The target was a bacterial protein containing a DUF2267 domain. Its binding site spanned several helices and neighbouring loops, with both nonpolar and charged side chains.

Target sequence: MPFPSEYQRATDHFCAFLTEVRDRCGYGSSHQAYTTVQGVFQVFRCRLSLADAIRFAGALPVGMRALFIADWDPDEERLPFIDHAQMNCEVSQLRSEHNFSTRTAIEEVATCLWLHVDREKLEAVLAKLPTAAADFWSPV

The starting design was a helical minibinder of 75 residues: DDDIEEKLKKILKLFFKIFKKFKKDNDDDEESFFALLFLAELFDAVFGDDPDFSEESRKKAAAAAQKLAKKFLKQ

Computed backbone of the complex, before any changes:
């Protein structure tokens, strides 16, 4: 069972990550950052095998892992990786607020992710995934 | 491969069945975020840090998921 201090540390880390996403994307709230990150994870996740998605989730800090696996449908349609502009459009379509969606959400979230994860662990996992998956997370 | 994919689907569906029951029992707005953190910890307990998805690793994951299902379904 999780302990209160572990919960607080995980919460603080996740909130710091969302705050940075909010500030880089120019959102008015951490909720908008949350739904943007969720959309980026959903767009990415449907392009991986279940095995690769499980491996990727294992590289994430616990708060981000929670968001990555939340509402996951194991039967969801598998899609190919396409160019970032098109995938950014998909992220925008998953959100209800078009005014706050950026055309570079994937790139901006990727930049924030790399600042908030164990870099060596994420690099090791991406090396086991298709090249397109690593390219997805290339920062700007 | 397709065989690995189908086995992983079964494990994930069992895992999310456990989480859905847990979230229903603890579905308070303030506790909703902690339920997500608990989900992430359960996920790690089932799959581990660096799964290789060998036959042995899949057997361990399936056993862990079944053990958790028995625990939560008895409640």
């Amino acid at each position: 069972m999780p302990f209160p201090s572990e919960y607080q540390r995980a919460t603080d880390h996740f909130c710091a990550f969302l705050t940075e996403v909010r500030d880089r994307c120019g959102y008015g709230s951490s909720h908008q950052a949350y739904t943007t990150v969720q959309g980026v994870f959903q767009v990415f996740r449907c392009r991986l095998s279940l095995a690769d998605a499980i491996r990727f989730a294992g590289a994430l800090p616990v708060g981000m892992r929670a968001l990555f696996i939340a509402d996951w449908d194991p039967d969801e349609e598998r899609l190919p990786f396409i160019d970032h502009a098109q995938m950014n459009c998909e992220v925008s379509q998953l959100r209800s607020e078009h005014n706050f969606s950026t055309r570079t959400a994937i790139e901006e979230v990727a930049t924030c992710l790399w600042l908030h994860v164990d870099r060596e662990k994420l690099e090791a996992v991406l090396a086991k995934l298709p090249t397109a998956a690593a390219d997805f997370w290339s920062p700007v | 491969d397709d065989d690995i994919e189908e086995k992983l689907k079964k494990i994930l569906k069992l895992f999310f069945k456990i989480f859905k029951k847990f979230k229903k029992d603890n579905d308070d707005d303030e506790e909703s975020f902690f339920a997500l953190l608990f989900l992430a910890e359960l996920f790690d307990a089932v799959f581990g840090d660096d799964p290789d998805f060998s036959e042995e690793s899949r057997k361990k994951a399936a056993a862990a998921a079944q053990k958790l299902a028995k625990k939560f379904l008895k409640q």

Every structure and every effect on binding was computed, not measured. Each design was made from the best design so far, and substitutions always refer to the binder.

## Design 1: F16R

With F16R, predicted binding improved. In helix 1, phenylalanine had rested against target W72 and P74. Arginine kept the W72 contact and formed salt bridges with target D71 and D73, suggesting that a positive charge suited this acidic loop. Binder F19 also gained contact with D71. F16R was carried forward.

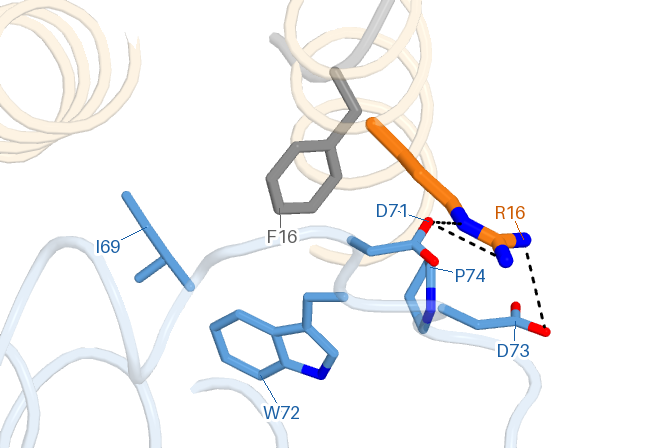
F16R near target D71, W72 and D73, with the old side chain gray, the new one orange and target residues blue. Throughout, dashed lines are the polar contacts of just the one model drawn; the description keeps to bonds found in a majority of the models.

## Design 2: F33M

When F33M was assessed, the binder was predicted to fall far short of the best design so far. Methionine in helix 2 still touched target T11 and F14, so the flat, rigid ring probably offered a fit that a flexible chain could not reproduce.

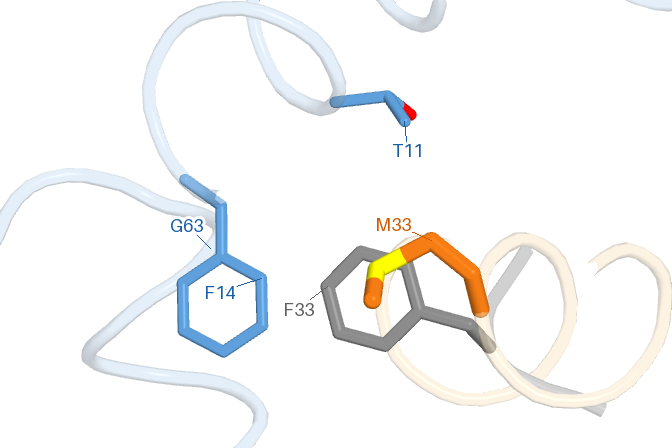
F33M beside target T11 and F14.

## Design 3: E31Q and F33L

For the E31Q and F33L variant, computed binding strength shrank sharply. Binder position 31 had no stable target contact either way, while leucine retained target T11 and F14. This again hinted that position 33 needed its ring, although E31Q may have contributed.

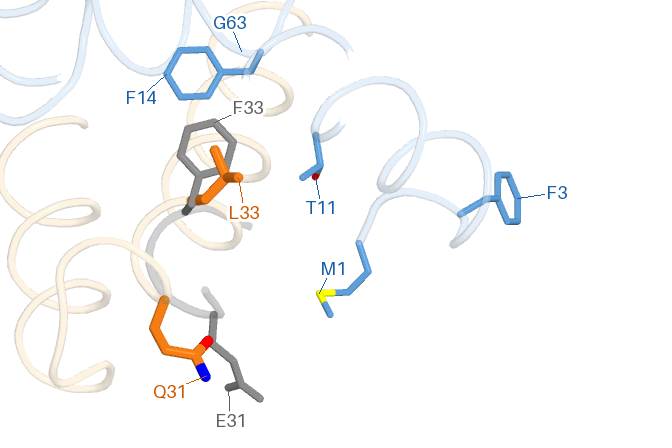
F33L and E31Q, with target M1, F3, T11 and F14.

## Design 4: E5K

Predicted affinity with E5K was severely compromised. In helix 1, glutamate had formed a hydrogen bond to the backbone of target L50 and a salt bridge with target R78. The variant could not be placed reliably on the target, possibly because R78 repelled the lysine.

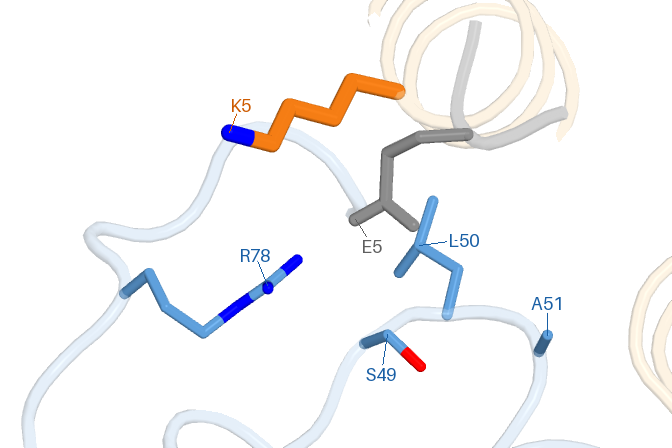
E5K laid onto the earlier design's pose, near target L50 and R78.

## Design 5: F19K and D52R

F19K with D52R left modelled affinity greatly diminished versus the best design so far. Binder F19 had lain against target A70 and D71, while binder loop residue D52 grazed target R55. No dependable binding arrangement emerged. Lost ring packing or repulsion from R55 could have been responsible.

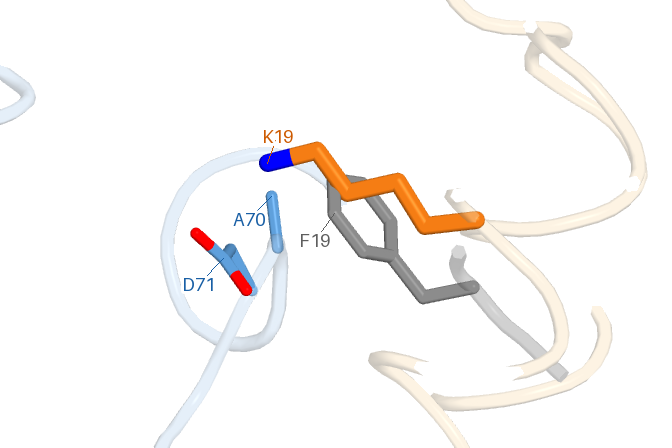
F19K superimposed on the earlier design's pose, beside target A70 and D71.

## Design 6: E5D and F72Y

As for E5D with F72Y, predicted binding was essentially unaffected. The shorter aspartate only brushed target L50 and R78, and position 72 in binder helix 3 had no lasting target contact. Taken with E5K, this suggested that charge at position 5 mattered more than glutamate's exact bonds. Neither substitution was kept.

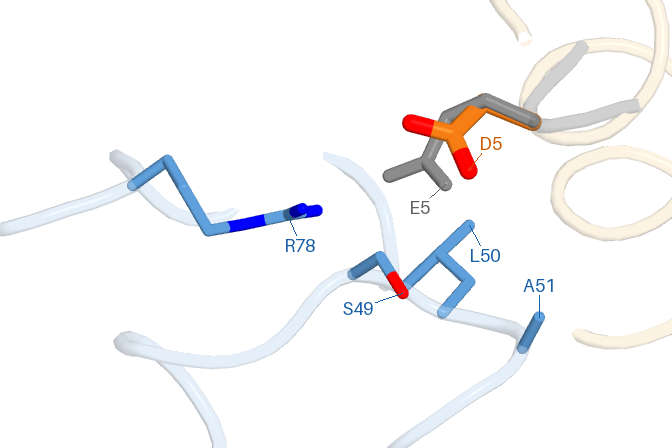
E5D near target S49, L50 and R78.

## Design 7: S32L

On assessment, S32L was predicted to outperform the best design so far. Neither serine nor leucine at this helix 2 position consistently touched the target, so contacts did not explain the gain. Leucine's greater preference for helices may have steadied the binder. S32L was carried forward alongside F16R.

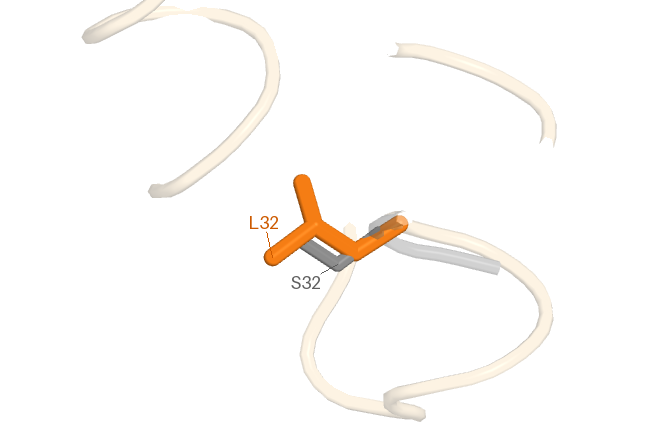
S32L, with no target residue close enough to draw.

## Design 8: A40D

For the A40D variant, expected binding strength fell steeply. This helix 2 alanine had nestled against target R65 and A66, with a backbone hydrogen bond to R65. Aspartate instead formed a salt bridge with R65, while binder R16 lost target D71 and W72. Accommodating a larger, charged group here may have shifted the binder.

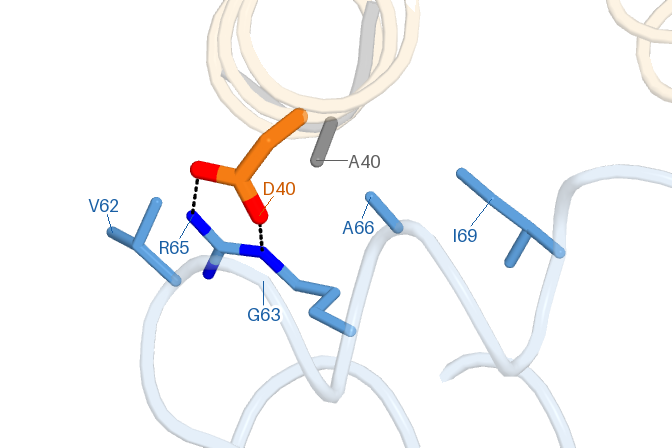
A40D among target V62, R65 and A66.

## Design 9: L8I

Computed affinity with L8I was compromised. Leucine in helix 1 had touched target L50, A51 and I54, whereas isoleucine missed I54. Both are equally large, but isoleucine branches nearer the backbone, which apparently suited this patch less well.

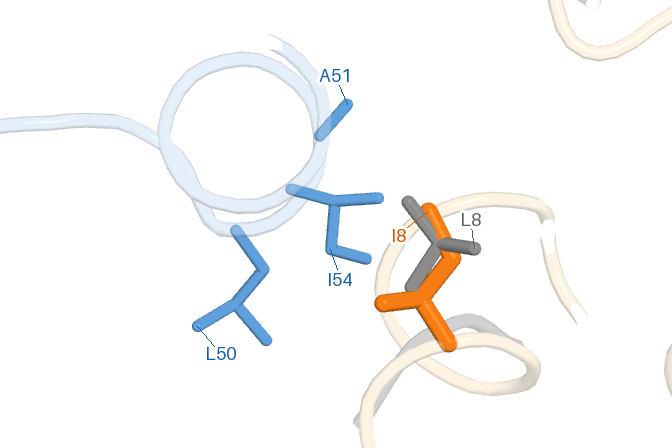
L8I facing target L50, A51 and I54.

## Design 10: K9Y and L36M

K9Y with L36M diminished predicted affinity relative to the best design so far. Tyrosine in helix 1 still met target L50 and P74, but replaced lysine's salt bridge to target D75 with a hydrogen bond. Methionine in helix 2 made fuller contact with target A66 than leucine had. The lost charge pairing may have outweighed that packing.

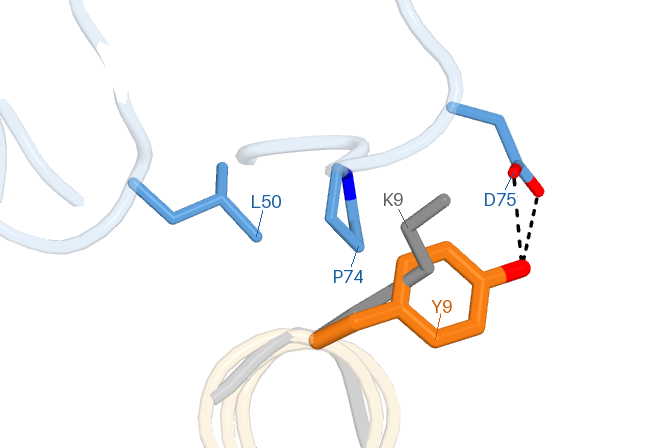
K9Y beside target L50, P74 and D75.

## Design 11: K21Q

In the case of K21Q, modelled binding was about the same. Neither side chain at this helix 1 position engaged the target steadily, which probably explained the tolerance. The substitution was not retained.

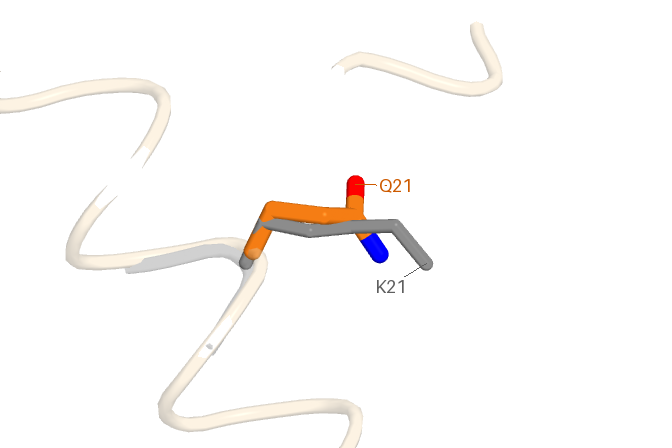
K21Q, with no target residue near enough to show.

## Design 12: F34I and A40Y

Assessed together, F34I and A40Y were predicted to underperform the best design so far by a wide margin. Binder F34 had only skimmed target Y7, Q8 and T11, whereas A40 sat against target R65 and A66. The variant had no trustworthy bound structure. Crowding by tyrosine was a plausible cause, though it was not tested alone.

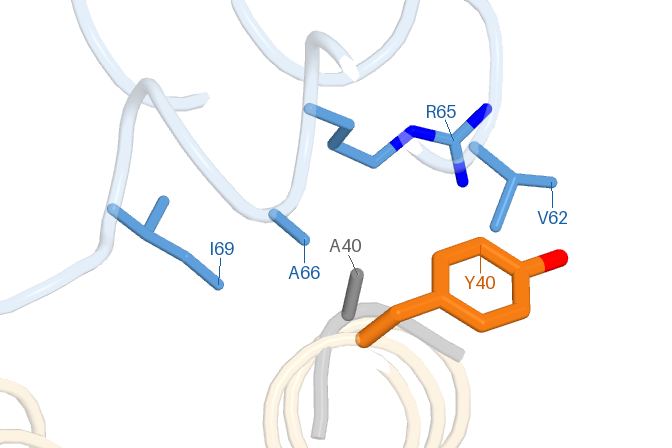
A40Y overlaid on the earlier design's pose, near target R65 and A66.

## Design 13: F43L

For the F43L variant, predicted binding strength dropped greatly. From helix 2, phenylalanine had spanned target I54, A57, I69 and W72. Leucine reached only I54, which binder L12 no longer touched. The smaller side chain probably left this hydrophobic hollow underfilled.

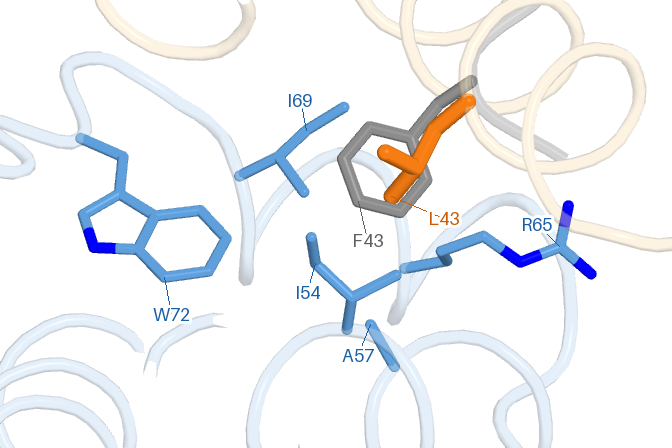
F43L among target I54, A57, I69 and W72.

## Design 14: F47V

Modelled affinity with F47V was heavily compromised. The helix 2 ring had leaned on target I54, which valine scarcely reached. Binder L12 also lost I54, and binder A40 lost its hold on target R65, suggesting that the ring supported the surrounding interface.

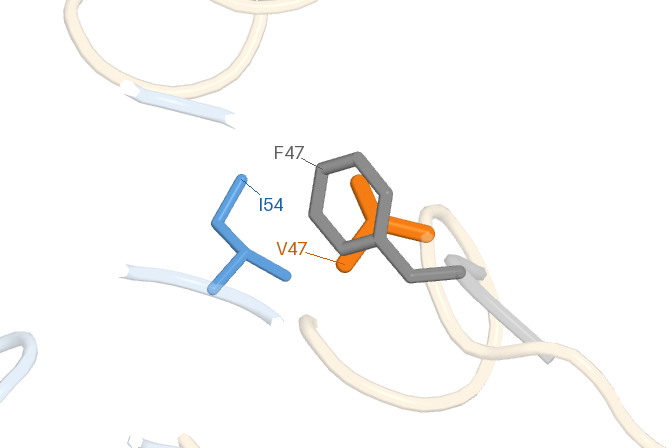
F47V next to target I54.

## Design 15: L12S and L37F

L12S with L37F left expected affinity far below that of the best design so far. Binder L12, in helix 1, had contacted target L50, I54, W72 and P74. Binder L37, in helix 2, had met target Y7, A10 and V62. The variant's placement was uncertain. Serine may have removed hydrophobic packing, phenylalanine may have crowded its neighbours, or both.

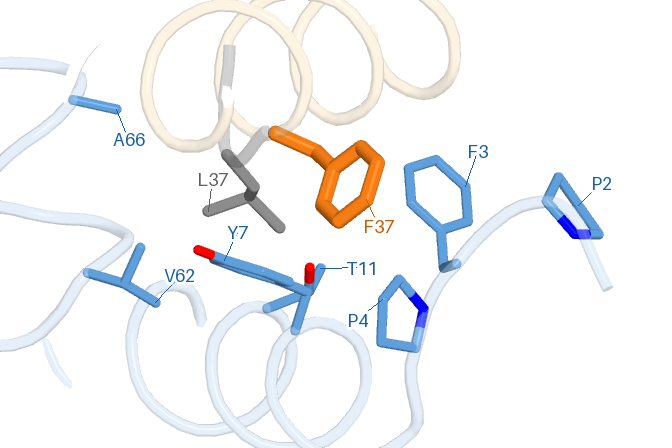
L37F laid onto the earlier design's pose, near target Y7 and V62.

## Design 16: D27T

With D27T, computed binding was practically unaffected. This binder loop position made no persistent target contact before or after, so its charge seemed unimportant. The substitution was not kept.

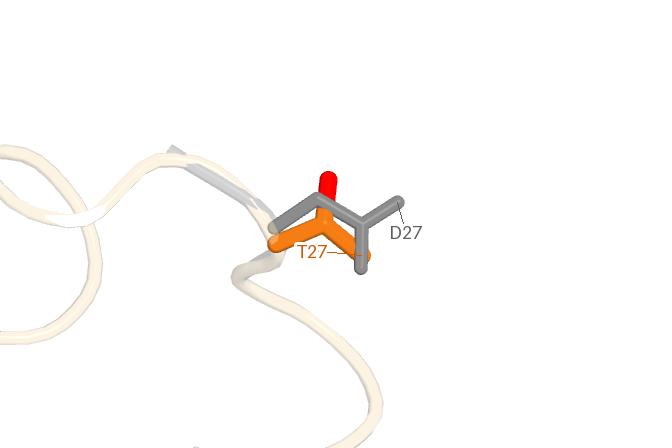
D27T, with no target residue within drawing distance.

## Design 17: D44M and A62L

When D44M and A62L were assessed, the binder was predicted to surpass the best design so far. Aspartate in helix 2 had hardly reached target R65, while methionine settled against both G58 and R65. A long nonpolar chain can cover glycine's exposed backbone and arginine's hydrocarbon stem. Position 62 in binder helix 3 had no stable target contact either way, but might have helped the fold. Their effects were not separated, and both were carried forward.

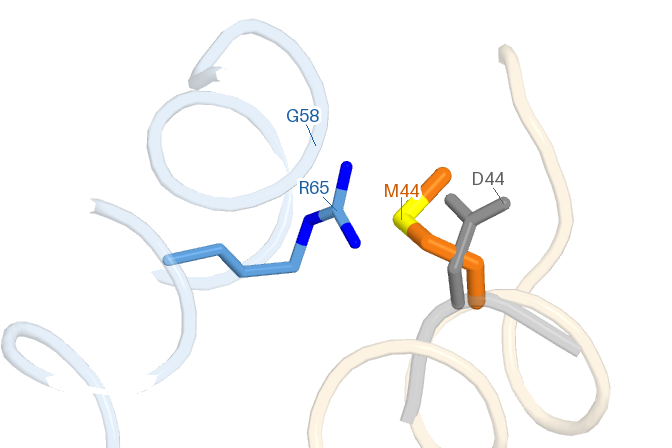
D44M beside target G58 and R65.

## Design 18: E41K and D52F

For the E41K and D52F variant, predicted binding strength shrank. In helix 2, lysine traded glutamate's contact with target V62 for contact with target Y7 and a salt bridge to target E6. Phenylalanine met target I54, where aspartate had grazed R55. Meanwhile, binder F53 lost I54 and binder D50 lost its salt bridge to target K128. The new contacts apparently did not repay the losses.

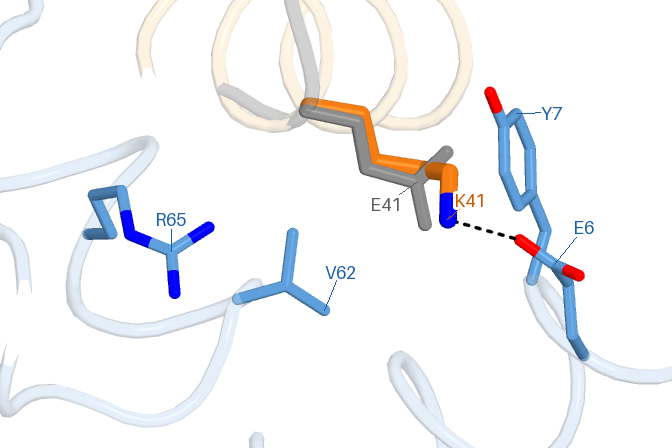
E41K near target E6, Y7 and V62.

## The final design

Design 17 was the best overall, carrying F16R, S32L, D44M and A62L. It was predicted to bind far better than the starting design, with a confidently modelled interface.

Final sequence: DDDIEEKLKKILKLFRKIFKKFKKDNDDDEELFFALLFLAELFMAVFGDDPDFSEESRKKALAAAQKLAKKFLKQ

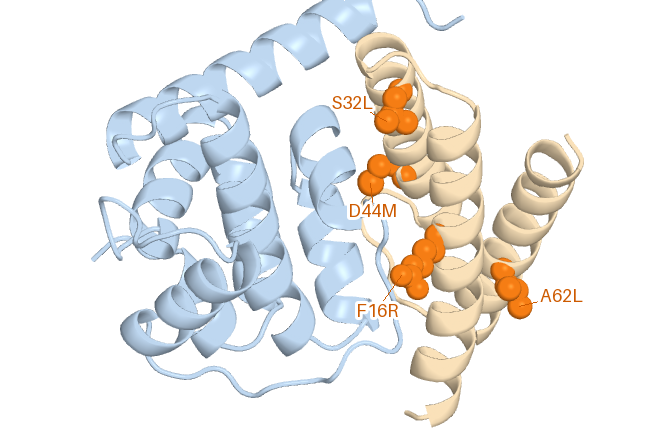
The final complex, with the target pale blue, the binder pale orange and side chains that differ from the start as orange spheres.

## What this target wants from a binder

The predictions favored a hydrophobic centre: leucine at binder position 8 and phenylalanines at 43 and 47 around target I54, plus phenylalanine at 33 against target T11 and F14. Binder L12, L37 and M44 added nonpolar packing, although none was changed alone. Position 40 fared best as a small alanine, and leucine at 32 helped without steady target contact.

Around that centre, they favored complementary charges: arginine at binder position 16 for target D71 and D73, an acidic residue at 5 near target R78, and probably lysine at 9 for target D75. They argued against replacing the rings at 33, 43 and 47 with smaller side chains, placing a positive charge at 5, or adding negative charge, and probably bulk, at 40.